Client: What surface does this minibinder cover on its target, a nucleotidyltransferase domain-containing protein from Desulfosarcina ovata?

The target sequence is: MSHLDQNSRNEPFDISVWQRTNEKKRQEREWQRLKVYDRTWEAIDRLKERYPFDAVYFFGSLTKPYKFFGSSDIDIGIEGLNKYLHYRFISDLTGLLKREIDVVRLEDCPFAGTIRKWGVQWKRRK

The 66-residue starting binder is: HETELQRQIREGIAFSREQKSDAQEELRNHLRKRGSSSPRSIKAIRELQALIDEFQRTIDRLQANL

This is the structural model for those sequences.
Amino acid sequence: MSHLDQNSRNEPFDISVWQRTNEKKRQEREWQRLKVYDRTWEAIDRLKERYPFDAVYFFGSLTKPYKFFGSSDIDIGIEGLNKYLHYRFISDLTGLLKREIDVVRLEDCPFAGTIRKWGVQWKRRK
Amino acid sequence: HETELQRQIREGIAFSREQKSDAQEELRNHLRKRGSSSPRSIKAIRELQALIDEFQRTIDRLQANL
Repeated sequence: MSHLDQNSRNEPFDISVWQRTNEKKRQEREWQRLKVYDRTWEAIDRLKERYPFDAVYFFGSLTKPYKFFGSSDIDIGIEGLNKYLHYRFISDLTGLLKREIDVVRLEDCPFAGTIRKWGVQWKRRK
Repeated sequence: HETELQRQIREGIAFSREQKSDAQEELRNHLRKRGSSSPRSIKAIRELQALIDEFQRTIDRLQANL
């Protein structure tokens, strides 16, 4: 039972109000996805100087329109980072983004090929 | 046979089912990767489950108006 129960109890059903409200909520989640994606892109840019890597790929729901939720992970594949820096990189990235981060080393990942093929590769923005 | 309102309601149901399915997929992915043992993981599971339940309640309300 959500905090919205007061509204559902006291109001007759109106399909047009529901449609607008549902679409607004859906668009708000999509705007949050785009915002998180941009912040993640910028965070990688900042960390590149301290954490030299050959490639970073984004994958999972962050890269899929309308499929990212407030508690969704940020899914990242990294290639060419010294393995002894891996957890330090995660710690710093988590500190910048303050949400669930899943970082896999492509060197150790059995689905690295899928990530390279279908993921979105980070590039420094101009 | 079908009124414009009924058509809109059925479209709303289909749309809400799609959103529920997307949230369920995200929950399954989370459990596959992290399990349920950390406080952060527990919070994420609860939030996804609450969202799934909200979509289901929306489906139920729409169905009641057919």

Consultant: The binder's two helices cover a hydrophobic patch of target residues F13, I15 and W18, a basic helical stretch with K25, R26 and R29, a loop carrying F69, S71 and S72, and an acidic cluster of D73, D75, E100 and D102. All structures here are computer models, and the binding effects are predicted from them, not measured.

Client: What does the binder change N65V do?

Consultant: It is predicted to weaken binding greatly. N65, near the end of helix 2, rests against target F13, and the valine variant has no reliably modelled pose. Valine's branched side chain may suit this helix end poorly, but there are no new contacts to judge by. The starting design remains our reference, the best so far.

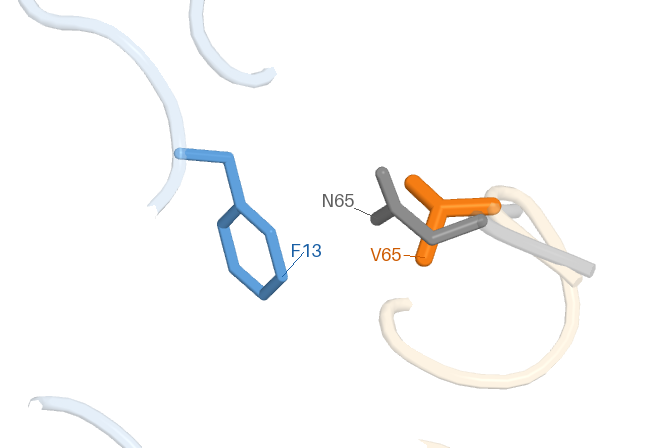
Binder change N65V is shown beside target F13, with the old side chain gray, the new one orange and the target blue. Dashes in these pictures mark polar contacts in a single prediction; the text follows the consensus of the predictions, so the two can differ.

Client: How about L51M together with R57L?

Consultant: Predicted affinity falls. In binder helix 2, M51 keeps leucine's contact with target F69 and also reaches target R29, while L57 gives up a faint touch on target S2. These contacts don't explain the loss, and this variant cannot separate the two changes.

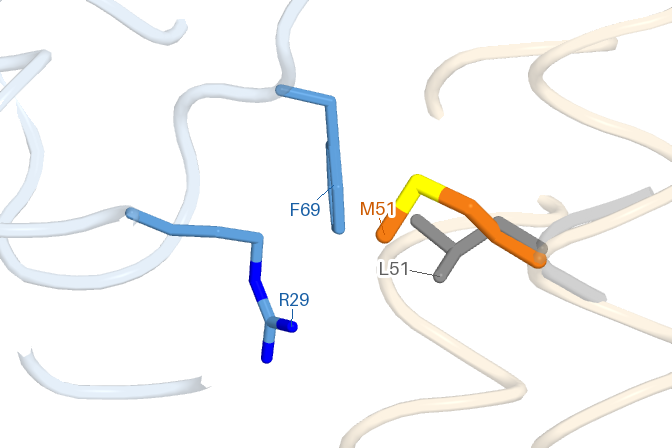
Binder change L51M is shown with target R29 and F69.

Client: What happens with R61T?

Consultant: The change is predicted to be neutral. This helix 2 arginine only grazes target S8 and F13, and threonine grazes just F13, so little seems to be at stake. Binder H30 gains a hydrogen bond to target D73 without evident benefit, and the reference stays.

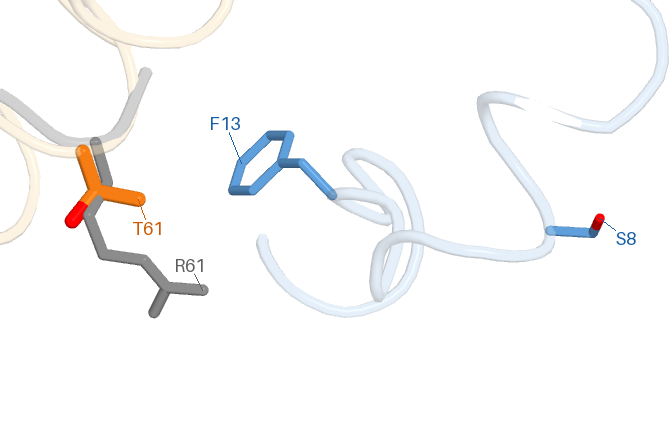
Binder change R61T appears with target S8 and F13.

Client: And S16T with E26K?

Consultant: That helix 1 pair is predicted to be highly deleterious. In the reference, S16 hardly reaches target W18, whereas E26 hydrogen bonds to target S61 and S72 and lies against F69 and S72. The variant cannot be placed on the target with confidence. Replacing a hydrogen bond acceptor with positively charged lysine is a plausible cause, though S16T may contribute.

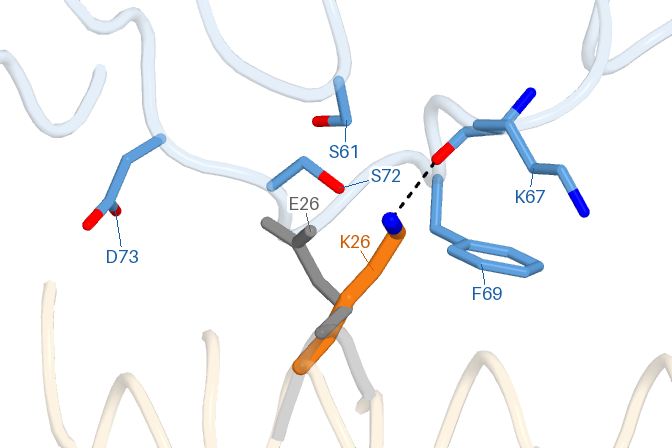
Binder change E26K is shown among target S61, K67, F69, S72 and D73.

Client: How does L62I fare?

Consultant: It is predicted to diminish binding. L62 in helix 2 sits against target F13 and W18. Isoleucine touches F13 and I15 instead, and binder L5 loses its own contact with I15. Moving the branch closer to the backbone probably spoils the fit across this patch, even though the side chain stays hydrophobic.

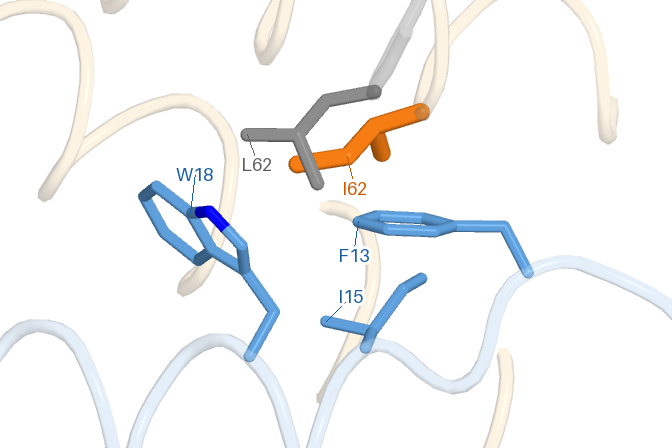
Binder change L62I is drawn with target F13, I15 and W18.

Client: What about A44H plus R57G?

Consultant: Together they are predicted to be harmful. In helix 2, A44 only skims target S71, while histidine hydrogen bonds to its side chain and backbone and presses against S71 and S72. Binder E47 also gains a hydrogen bond to S71, and G57 loses the light touch on target S2. Glycine may destabilize the helix, or histidine may be costly to bury, but the contacts alone don't account for the result.

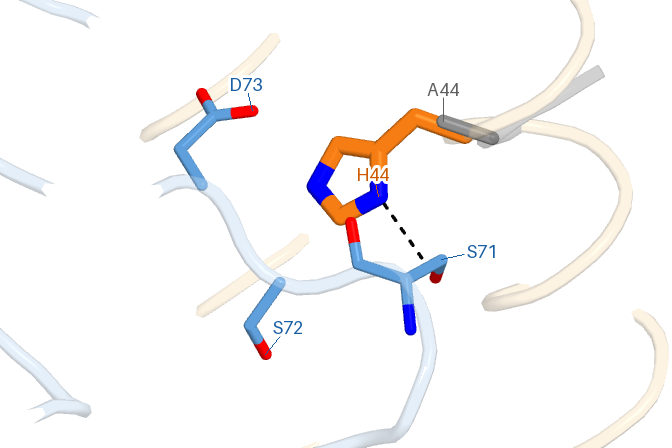
Binder change A44H is shown near target S71, S72 and D73.

Client: What does T58D do?

Consultant: Predicted affinity rises, and this variant becomes the reference. Like threonine, the helix 2 aspartate lies against target W18, but it adds a hydrogen bond, plausibly because a carboxylate suits the indole NH. Elsewhere, binder H30 and E47 gain hydrogen bonds to target D73 and S71 respectively, and binder F55 meets target F69, while binder R40 loses its salt bridge to target E100. The benefit may be spread over these adjustments.

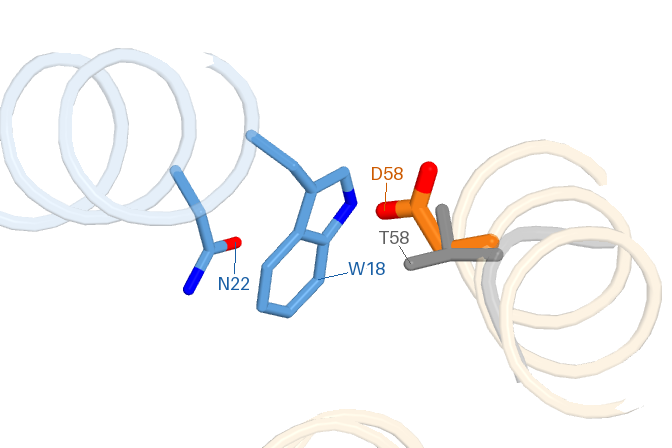
Binder change T58D appears beside target W18 and N22.

Client: With D58 in place, what about A23R?

Consultant: It is predicted to weaken binding. Both alanine and arginine contact target F69 from helix 1. However, binder E18 loses a salt bridge to target K67, and binder Q19 loses hydrogen bonds to target N22 and R29, although binder I9 gains contact with target F13. A long, positive side chain may unsettle its neighbors on this already basic surface.

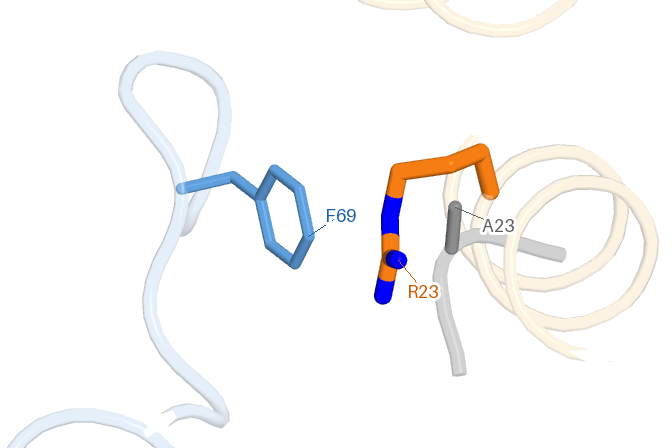
Binder change A23R is shown with target F69.

Client: And F15L?

Consultant: This change is predicted to boost binding, so it joins D58 in the reference. F15 in helix 1 touches target R26 in the starting design but has no consistent contact once D58 is present. Leucine settles against R26 again, perhaps because a smaller, more flexible side chain fits better along the arginine's hydrocarbon stem.

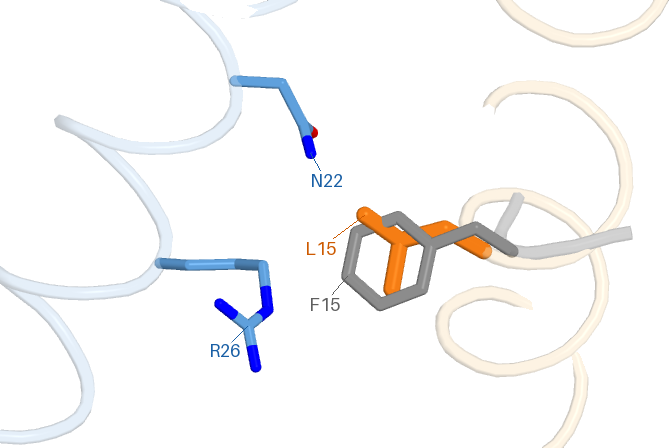
Binder change F15L is drawn with target N22 and R26.

Client: What comes of L5A with E47Q?

Consultant: Predicted affinity holds about level, and neither change is kept. Shortening L5 in helix 1 removes most of its contact with target I15. In helix 2, Q47 rests against target S71, which E47 only brushes in the current reference. The effects could offset each other, or both could be small.

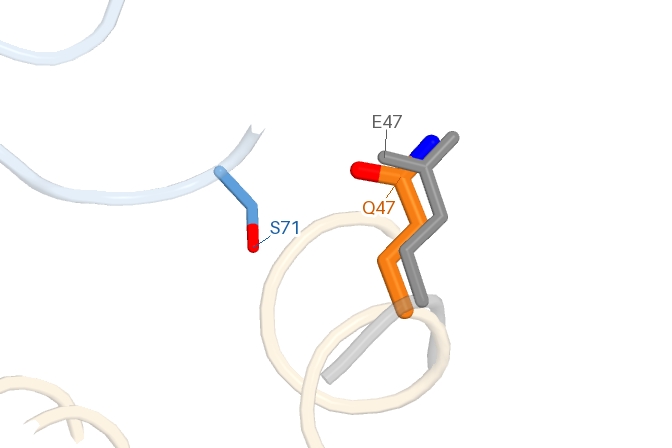
Binder change E47Q is shown beside target S71.

Client: How do L48F and R61L do together?

Consultant: They are predicted to strengthen binding, and both helix 2 changes enter the reference. F48 keeps leucine's contact with target F69 and extends to S71. R61, which by now lies against target N7 and F13, becomes a leucine touching only F13. Binder R40 regains its salt bridge to target E100 but leaves R99, and binder H30 loses contact with target D73 and E100. Better nonpolar packing on the target's aromatic rings is a reasonable inference, but neither change can take the credit alone.

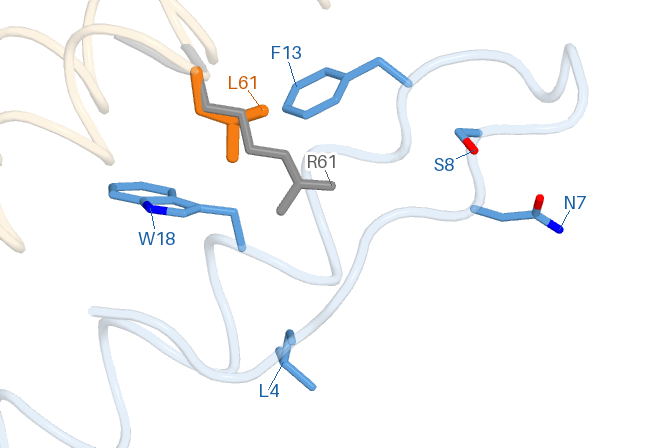
Binder change R61L appears among target L4, N7, S8, F13 and W18.

Client: What about R34H with L61E?

Consultant: The pair is predicted to be harmless, without improving on the reference. R34 in helix 1 forms salt bridges with target D73 and E100 and a hydrogen bond to the backbone of target I101. Histidine instead touches and hydrogen bonds to D73 alone, while E61 retains little of leucine's contact with target F13. Both positions seem more tolerant than their contacts suggest.

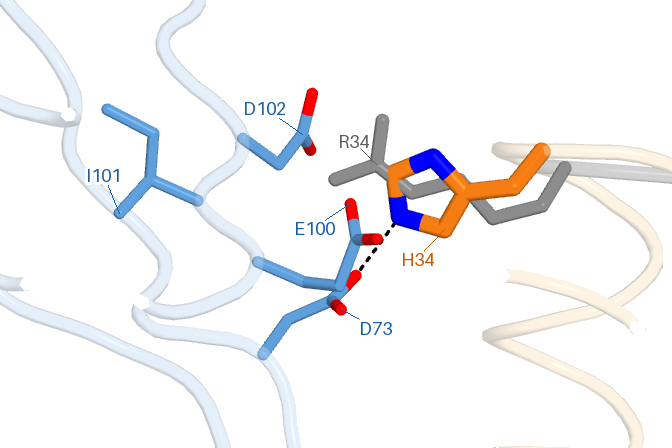
Binder change R34H is shown with target D73, E100, I101 and D102.

Client: And R34W with S37T?

Consultant: Predicted affinity is essentially unchanged, so the reference stands. W34 gives up arginine's salt bridges and backbone bond, but hydrogen bonds to target D73 and lies against I101 and D102, which may compensate. Binder position 37 is in a loop and has no lasting target contact as either serine or threonine.

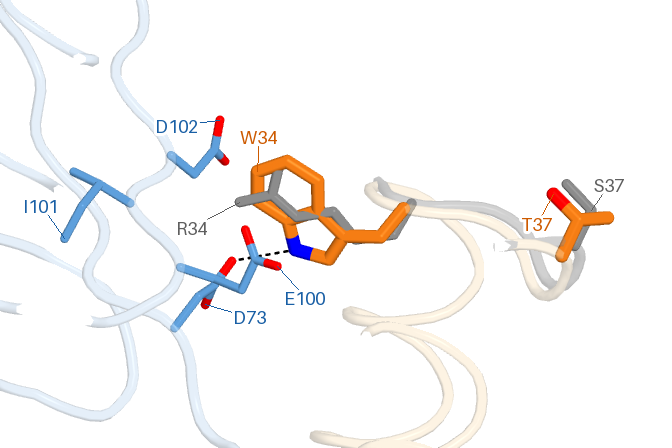
Binder changes R34W and S37T are drawn with target D73, E100, I101 and D102.

Client: What does R57L do by itself?

Consultant: It is predicted to be neutral and is not carried forward. Neither side chain engages the target steadily from this helix 2 position. That points toward L51M as the liability in the earlier pair, although the reference has changed since then.

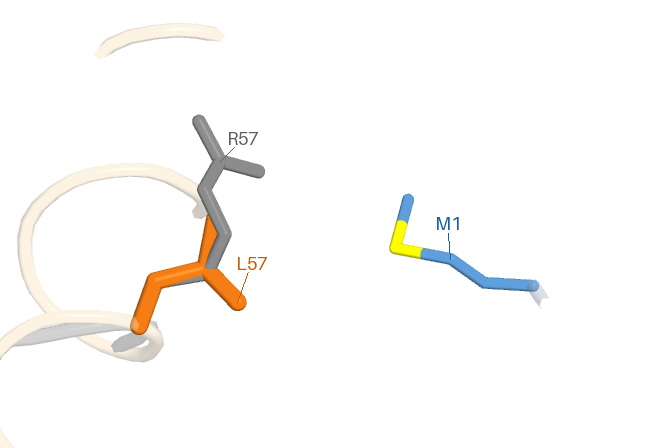
Binder change R57L is shown with target M1.

Client: How about A23W with F55D?

Consultant: Predicted affinity falls sharply. In helix 1, W23 extends alanine's contact with target F69 to R29, K67 and F68. In helix 2, D55 loses phenylalanine's packing against target R29 and F69. Binder D22 and E26 also come away from F69, and binder Q19 shifts from target R29 to R26. Tryptophan may crowd the site while aspartate strips away hydrophobic cover, and either or both could be responsible.

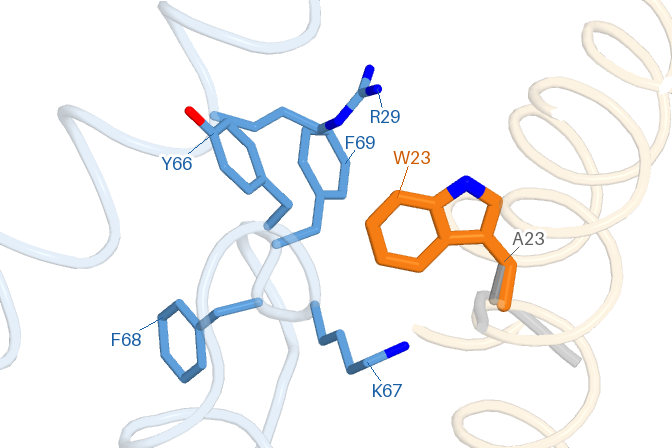
Binder change A23W appears among target R29, Y66, K67, F68 and F69.

Client: And R34H on its own?

Consultant: It is predicted to be neutral, leaving the reference as it is. Histidine again trades arginine's salt bridges and backbone bond for packing and a hydrogen bond at target D73. Arginine, histidine and tryptophan all keep a polar link to D73, which may be enough here. The result also suggests that L61E costs little in the earlier pair.

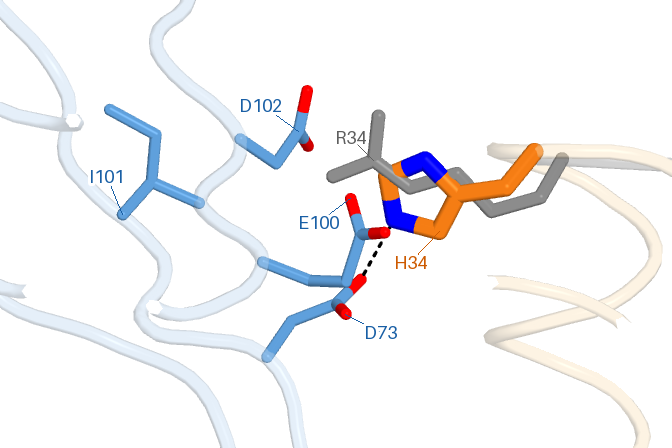
Binder change R34H is drawn beside target D73, E100, I101 and D102.

Client: Which design comes out best overall?

Consultant: The one carrying F15L, L48F, T58D and R61L. It is predicted to bind far more strongly than the starting design, and its interface is modelled with confidence.

Its sequence is: HETELQRQIREGIALSREQKSDAQEELRNHLRKRGSSSPRSIKAIREFQALIDEFQRDIDLLQANL

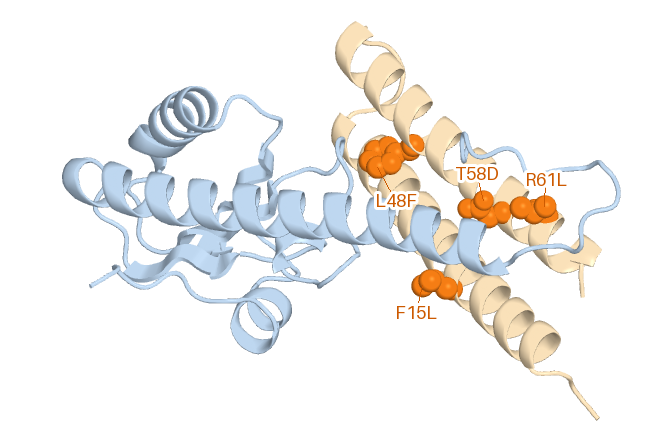
The whole final complex is shown with the target pale blue, the binder pale orange and the side chains that differ from the start as orange spheres.

Client: So what does this target want from a binder?

Consultant: The predictions favor well-fitted nonpolar side chains at two sites. Around target F69, the binder uses a small A23 alongside F48, L51 and F55. Across target F13, I15 and W18, it uses L5, I9, L61 and L62, with leucine preferred over isoleucine at 62. The individually supported gains are binder D58, which accepts a hydrogen bond from target W18, and binder L15, which rests against target R26.

The favored design also keeps its polar partners. Binder E26 bonds to target S61 and S72, and binder Q19 to target N22 and R29. Binder D22 and E54 pair with target K67 and K25, and binder K33 meets the acidic cluster, though none of these is varied alone. Binder positions 57 and 61 look permissive, as does 34 among side chains that can bond to target D73.

The predictions argue against valine in place of binder N65 and arginine at 23. With less certainty, because the changes come in pairs, they also disfavor lysine at 26, tryptophan at 23, aspartate at 55, methionine at 51, and H44 combined with G57. Several of those variants add contacts yet lose predicted affinity, so a new side chain is best judged by what happens to its neighbors as well as by what it touches.